The starting design is a nanobody modelled against a polymerase beta nucleotidyltransferase domain-containing protein from Pseudomonadota, possibly just one domain of it.

Target sequence: MDNTLELLKSALQNMPDLELAVLVGSRATDTARDQSDWDIAIRWQKQLDALARLEQSERLKQKITACSGIHPDRIDLIDMTAARLAMRALIAEEGLILKVDDTLAWFHYLSQTWAELEDYYWRKQHAA

Starting nanobody: EVQLVESGGGLVQAGGSLRLSCVASGITISNNILAWYRQPPGNERDWVATIRRSITKYADSVKGRFTVSRDNAKNTLYLQMNSLEPEDTATYYCWDVDVEIWGQGTLVTVSS

Numbering runs sequentially along each chain, with no antibody scheme applied. The nanobody sits against a target helix that carries Arg59, Gln62, Lys63, Thr65, Ala66, Cys67 and Ser68. Its framework residues Tyr37, Trp47 and Trp102 rest on this stretch, joined by side chains from all three CDR loops, and CDR2 also reaches the target's Leu7. Every structure and binding effect described here is computed, and none is measured. Each trial mutates the best design so far, called the working design.

Trial 1 changes valine 97 to proline in the binder's CDR3, where the valine packs against the target's Lys63. Predicted binding is much weaker, and no reliable pose emerges. Proline restricts the backbone and has no amide hydrogen, so it may distort the loop.

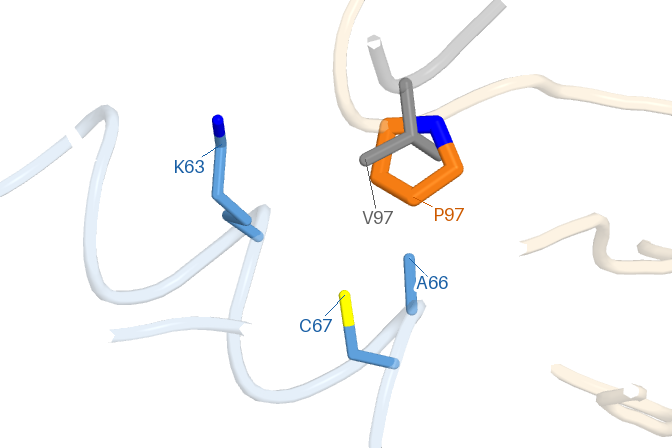
Valine 97 to proline near the target's Lys63, Ala66 and Cys67, with the old side chain gray, the new one orange and target residues blue. The close-ups each come from a single predicted structure, whose polar contacts are dashed; the discussion ignores those that don't recur across predictions.

Trial 2 combines lysine 57 to glutamine with tryptophan 95 to aspartate. Lys57, in CDR2, lies against the target's Leu7 and Ser68, while Trp95, in CDR3, covers its Gln62, Lys63 and Ala66. The pair comes out far behind in the prediction, with no dependable placement. Putting a charge where an aromatic ring packs could be costly, but the two effects cannot be separated.

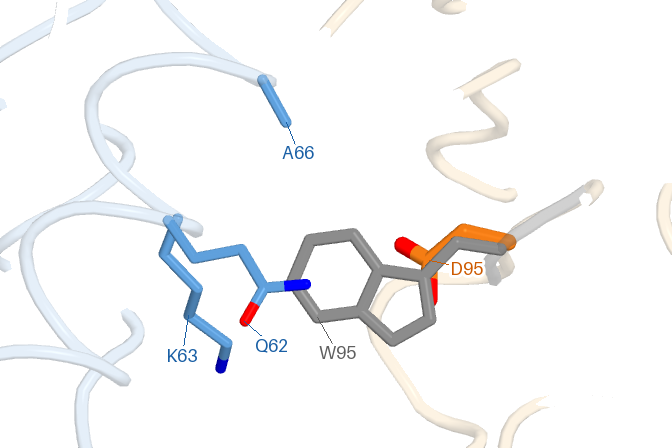
Tryptophan 95 to aspartate, overlaid on the earlier pose, with the target's Gln62, Lys63 and Ala66.

In trial 3 the mutation is threonine 50 to leucine. This CDR2 threonine touches the target's Ala66 and hydrogen-bonds to its backbone. The change is predicted to impair binding severely, leaving the binder's position uncertain. Leucine is larger and lacks a hydroxyl, and either difference could matter so close to the helix.

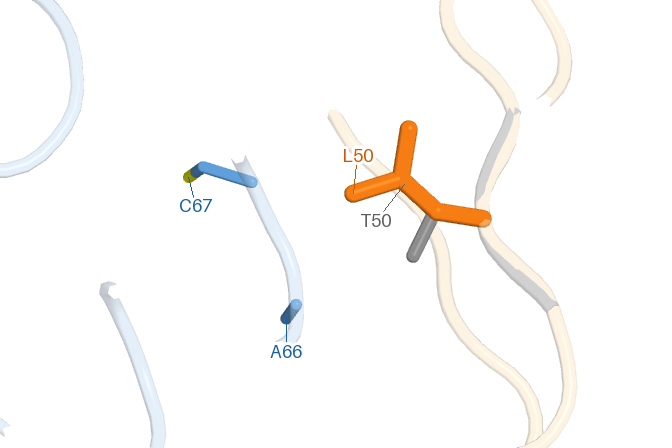
Threonine 50 to leucine, overlaid on the earlier pose, with the target's Ala66 and Cys67.

Trial 4 pairs alanine 35 to tryptophan with lysine 57 to glutamine. Ala35, in CDR1, only grazes the target's Ala66, and Lys57 rests on its Leu7 and Ser68. The variant is predicted to bind far more weakly and has no convincing pose. There may be no room for tryptophan, although the loss of the lysine could also be responsible.

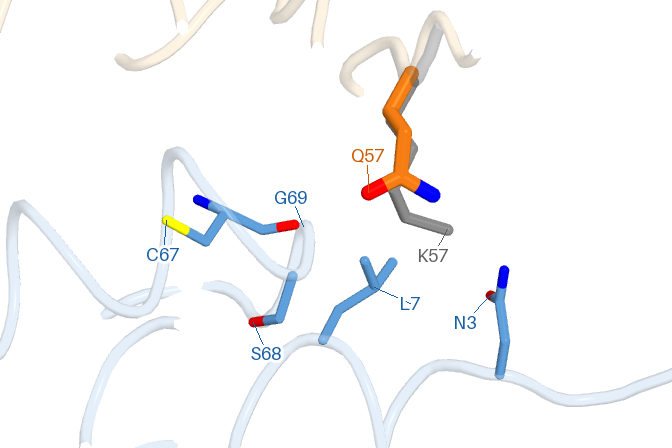
Lysine 57 to glutamine, overlaid on the earlier pose, near the target's Asn3, Leu7 and Ser68.

Trial 5 takes glutamate 100 to lysine. The CDR3 glutamate forms salt bridges with the target's Arg59 and Lys63. Predicted binding becomes much weaker, and the complex cannot be modelled with confidence. The likely cause is a positive charge now facing two others.

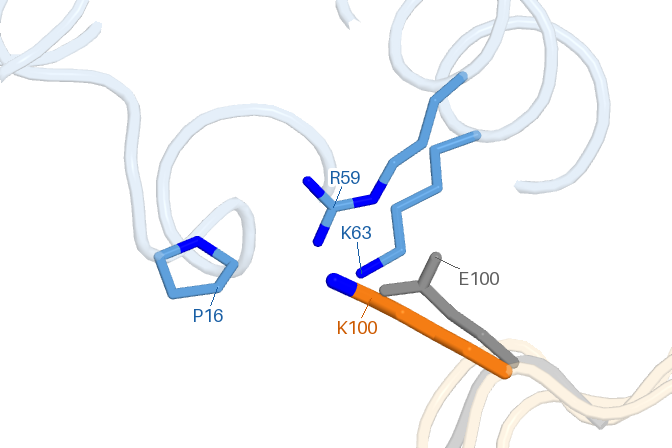
Glutamate 100 to lysine, overlaid on the earlier pose, with the target's Arg59 and Lys63.

Trial 6 changes arginine 52 to serine, at a CDR2 position with no consistent target contact. The variant comes out ahead in the prediction and becomes the working design. Serine makes no lasting contact either, and the binder's Trp47 stops packing on the target's Ala66, so the contacts do not explain the gain. Perhaps a small residue fits more easily at the edge of the interface.

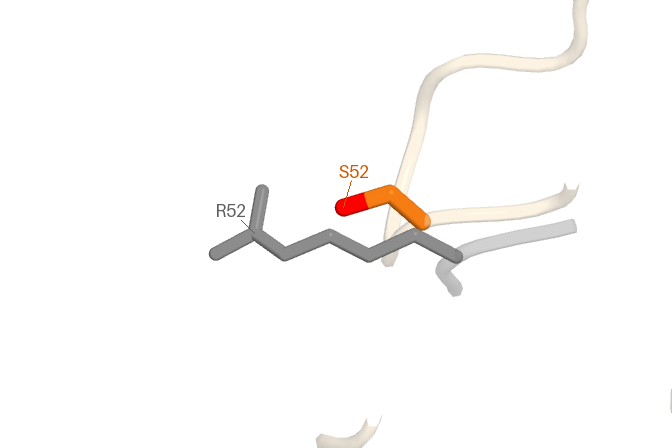
Arginine 52 to serine, with no target residue close enough to draw.

Trial 7 tests isoleucine 33 to valine, at a CDR1 position that leans on the target's Cys67. Predicted binding is weaker. Valine, one carbon shorter, only brushes the cysteine. The binder's Val97 gains contact with the target's Ala66, but two hydrogen bonds of the working design disappear: one from the Val97 backbone to the target's Lys63, and one from Asp98 to the target's Asn14. Isoleucine may help seat the neighboring CDR3.

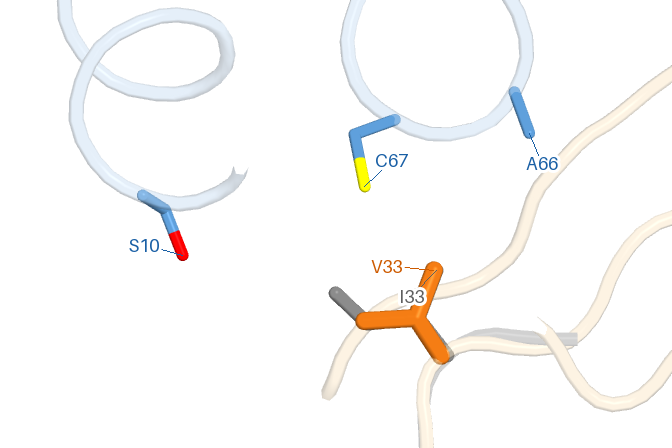
Isoleucine 33 to valine, with the target's Ser10, Ala66 and Cys67.

The mutation in trial 8 is valine 97 to tyrosine. Val97 both packs against the target's Lys63 and bonds to it through the backbone. This variant falls far behind in the prediction and finds no settled pose. Taken with the proline result, this suggests a site particular about shape, where a large ring may crowd the helix.

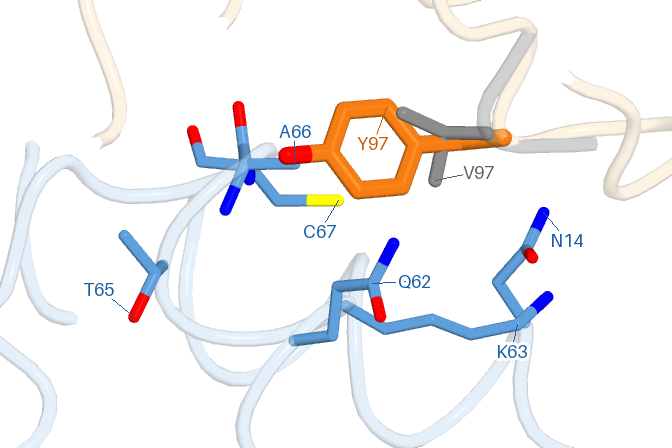
Valine 97 to tyrosine, overlaid on the earlier pose, near the target's Asn14, Lys63, Ala66 and Cys67.

Trial 9 changes threonine 50 to tryptophan, replacing the residue that touches the target's Ala66 and bonds to its backbone. It is predicted to bind much more weakly, without a trustworthy pose. Like leucine, tryptophan adds bulk and removes the hydroxyl, which points to a tight, polar site.

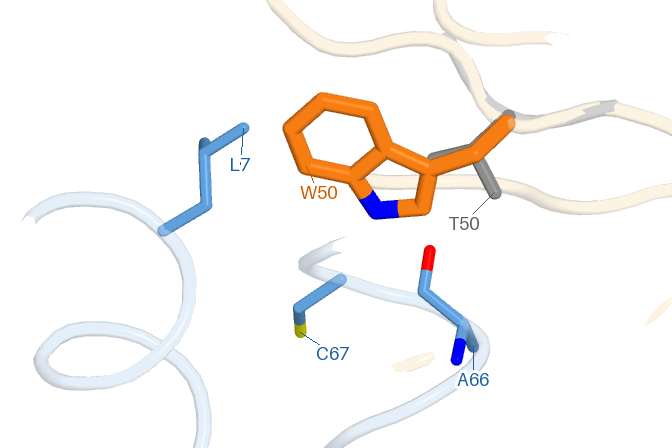
Threonine 50 to tryptophan, overlaid on the earlier pose, with the target's Leu7, Ala66 and Cys67.

Trial 10 takes serine 30 to lysine in CDR1, where the serine has no regular contact with the target. Predicted binding is essentially unchanged, and the working design keeps serine. The lysine also stays clear of the target, presumably leaving its charge in solvent.

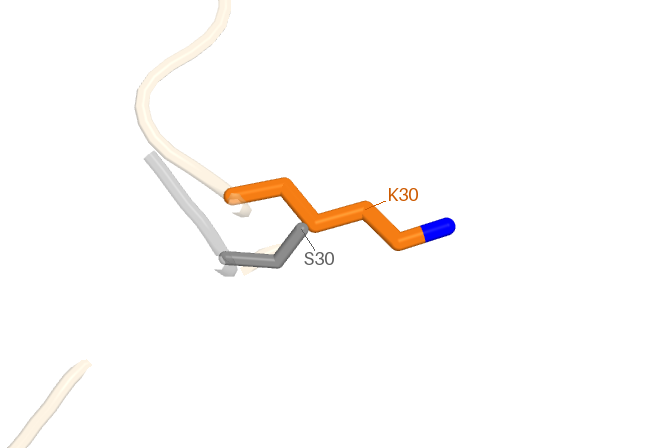
Serine 30 to lysine, with no target residue near enough to show.

Trial 11 combines threonine 50 to serine with tryptophan 95 to phenylalanine. Thr50 touches and hydrogen-bonds to the target's Ala66, and Trp95 spans its Gln62, Lys63 and Ala66. The pair is predicted to improve binding greatly, and both mutations join Ser52 in the working design.

Ser50 now bonds to the backbone of the target's Cys67, while Phe95 keeps the contacts with Gln62 and Ala66. The binder's Tyr37 gains a hydrogen bond to the Ala66 backbone, and Trp47 and Val97 gain packing against that same alanine. Each mutation trims a side chain while keeping its character, which may let the helix settle closer. Neither can be credited alone.

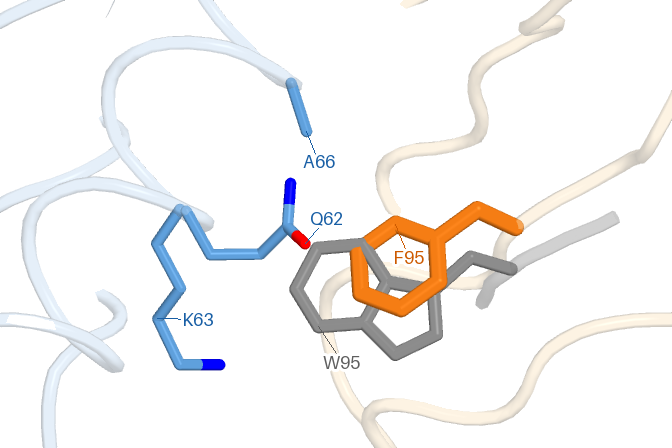
Tryptophan 95 to phenylalanine, with the target's Gln62, Lys63 and Ala66.

Trial 12 makes two mutations, isoleucine 33 to valine and glutamate 100 to isoleucine. Ile33 rests on the target's Cys67, and Glu100 pairs with its Arg59 and Lys63. Predicted binding is much weaker, and the binder shifts. Val33 touches Ala66 and Cys67, while Ile100 lies against Arg59 with no salt bridge. The binder's Asp46 gains a hydrogen bond to the target's His71 and Ser50 gains one to the Ala66 backbone, but Tyr37 and Trp47 lose their hold on Ala66. Losing the charge may free the binder to slide, though the valine could contribute too.

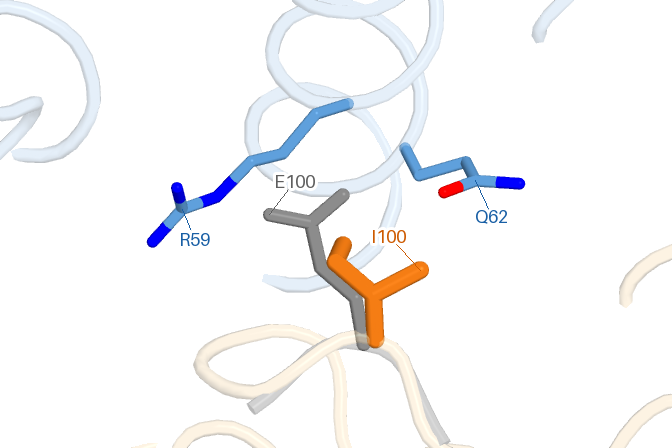
Glutamate 100 to isoleucine, with the old binder laid onto the new pose, near the target's Arg59 and Gln62.

Trial 13 joins phenylalanine 95 to asparagine with valine 97 to tryptophan. Phe95 covers the target's Gln62 and Ala66, and Val97 now nestles against its Lys63, Ala66 and Cys67. The prediction puts this variant far behind and yields no credible pose. One mutation removes nonpolar surface and the other adds bulk at a site where tyrosine fares badly, so either could be the cause.

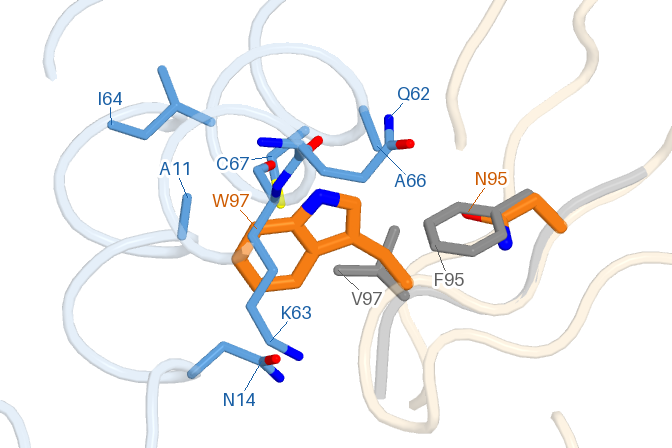
Valine 97 to tryptophan and phenylalanine 95 to asparagine, overlaid on the earlier pose, near the target's Gln62, Lys63, Ala66 and Cys67.

Trial 14 changes serine 52 to arginine, restoring the starting residue where serine just grazes the target's Leu7. This is predicted to impair binding greatly, and the pose becomes uncertain. The starting design accommodates arginine, so the arrangement reached with Ser50 and Phe95 may leave less room for a long, charged side chain.

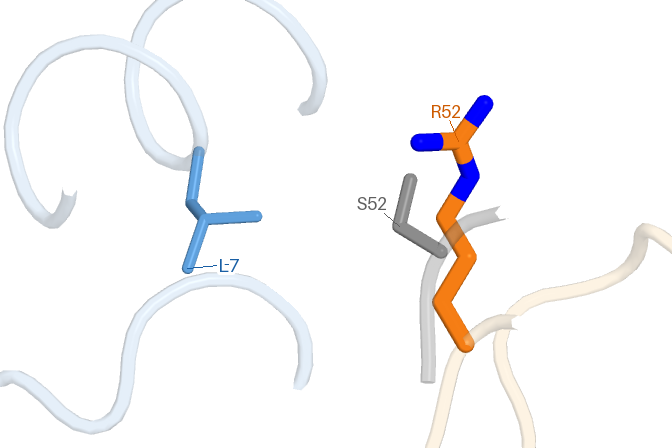
Serine 52 to arginine beside the target's Leu7.

Trial 15 pairs serine 50 to threonine with serine 52 to tryptophan. Ser50 bonds to the backbone of the target's Cys67, and Ser52 lies just within reach of its Leu7. The variant is predicted to bind more weakly. Thr50 touches Cys67 but moves its hydrogen bond back to Ala66, Trp52 reaches the target's Ser10, and Phe95 loses contact with Gln62. The added bulk may disturb the seating of the helix, though the share of each mutation is unknown.

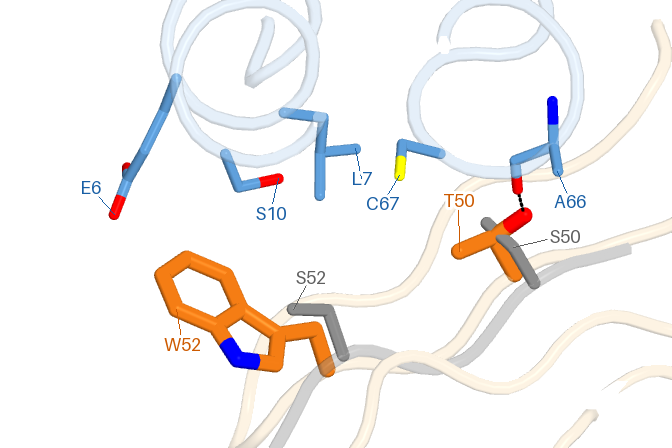
Serine 50 to threonine and serine 52 to tryptophan, near the target's Leu7, Ser10, Ala66 and Cys67.

Trial 16 takes glutamate 100 to tyrosine, at the position salt-bridged to the target's Arg59 and Lys63. The variant comes out far behind in the prediction. Tyrosine packs against Arg59 and Gln62 and hydrogen-bonds to the latter, but the binder shifts as in trial 12, with Asp46 reaching the target's His71 and Tyr37 and Trp47 coming off Ala66. Since one mutation produces this shift, the glutamate's salt bridges probably help anchor the pose.

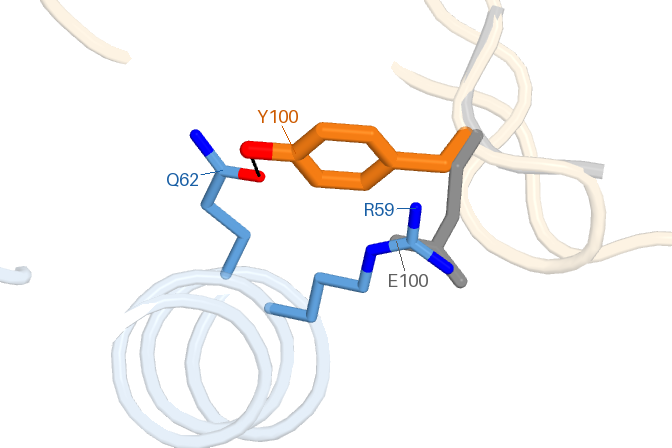
Glutamate 100 to tyrosine, with the old binder laid onto the new pose, near the target's Arg59 and Gln62.

In trial 17 the mutation is serine 50 to asparagine, replacing the hydroxyl that bonds to the backbone of the target's Cys67. Predicted binding is far weaker, with no well-defined pose. Asparagine can form hydrogen bonds, so polarity alone seems insufficient. Only the small hydroxyl residues, serine and threonine, have held a pose here.

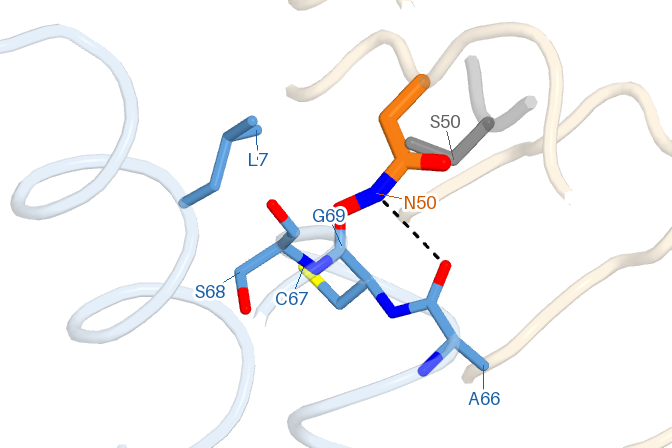
Serine 50 to asparagine, near the target's Ala66, Cys67 and Ser68.

Trial 18 tests isoleucine 33 to valine alone, now alongside Ser50 and Phe95, with the isoleucine still against the target's Cys67. The mutation is predicted to impair binding severely. Valine keeps that contact, but Ser50 switches its hydrogen bond from Cys67 to Ala66, and Tyr37 loses both its bond and its packing there. As in trial 7, the losses appear elsewhere, suggesting that isoleucine helps keep the other contacts aligned.

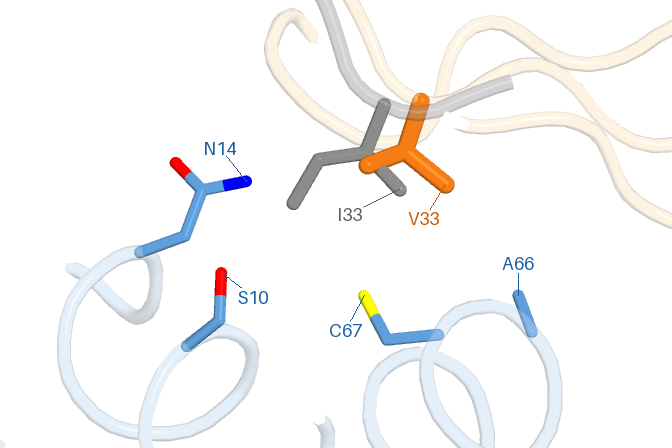
Isoleucine 33 to valine, near the target's Ser10, Asn14, Ala66 and Cys67.

Trial 19 combines lysine 57 to glutamate with aspartate 98 to asparagine. In the working design, Lys57 forms a salt bridge with the target's Asp2, hydrogen-bonds to Thr4 and lies against Leu7 and Ser68, while Asp98 bonds to the target's Asn14. The pair is predicted to bind much more weakly, and no pose can be assigned with confidence. Repulsion between Glu57 and Asp2 is a plausible cause, but the asparagine's effect is not isolated.

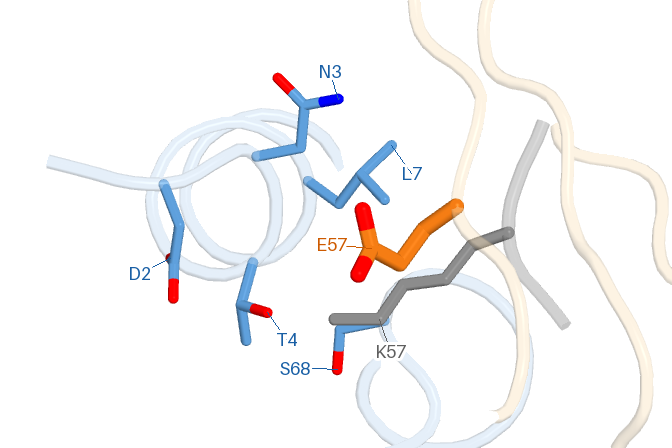
Lysine 57 to glutamate, near the target's Asp2, Thr4, Leu7 and Ser68.

The best design overall is the one from trial 11, carrying arginine 52 to serine, threonine 50 to serine and tryptophan 95 to phenylalanine. Its predicted binding is much stronger than that of the starting design, and its interface is modelled with moderate confidence.

Final nanobody: EVQLVESGGGLVQAGGSLRLSCVASGITISNNILAWYRQPPGNERDWVASISRSITKYADSVKGRFTVSRDNAKNTLYLQMNSLEPEDTATYYCFDVDVEIWGQGTLVTVSS

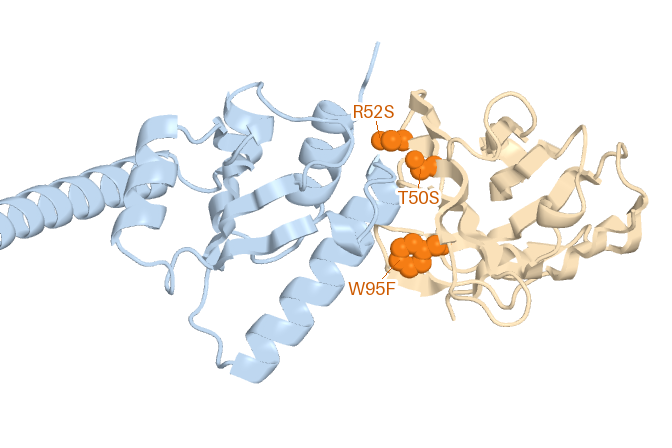
The whole final complex, with the target pale blue, the binder pale orange and side chains that differ from the start as orange spheres.

For this target, the predictions favor a close fit around its Ala66 and Cys67. The binder's Ala35, Tyr37, Trp47, Phe95 and Val97 surround the alanine, with Tyr37 and Trp47 also bonding to its backbone. At Cys67 they favor isoleucine over valine at binder position 33, and a small hydroxyl side chain at 50. Serine at 50 with phenylalanine at 95 is the best pairing tried, along with compact valine at 97 and small serine at 52.

Around this core, the predictions favor complementary charges, above all glutamate at binder position 100 facing the target's Arg59 and Lys63. Lys57 facing the target's Asp2 and Asp98 facing its Asn14 also look worth keeping, although neither is tested alone.

The changes to avoid, by these predictions, are larger side chains at 50, proline or a large ring at 97, arginine at 52 and any loss of the negative charge at 100. Bulk at 35 or 52 and small polar residues at 95 are also suspect, on the weaker evidence of paired mutations.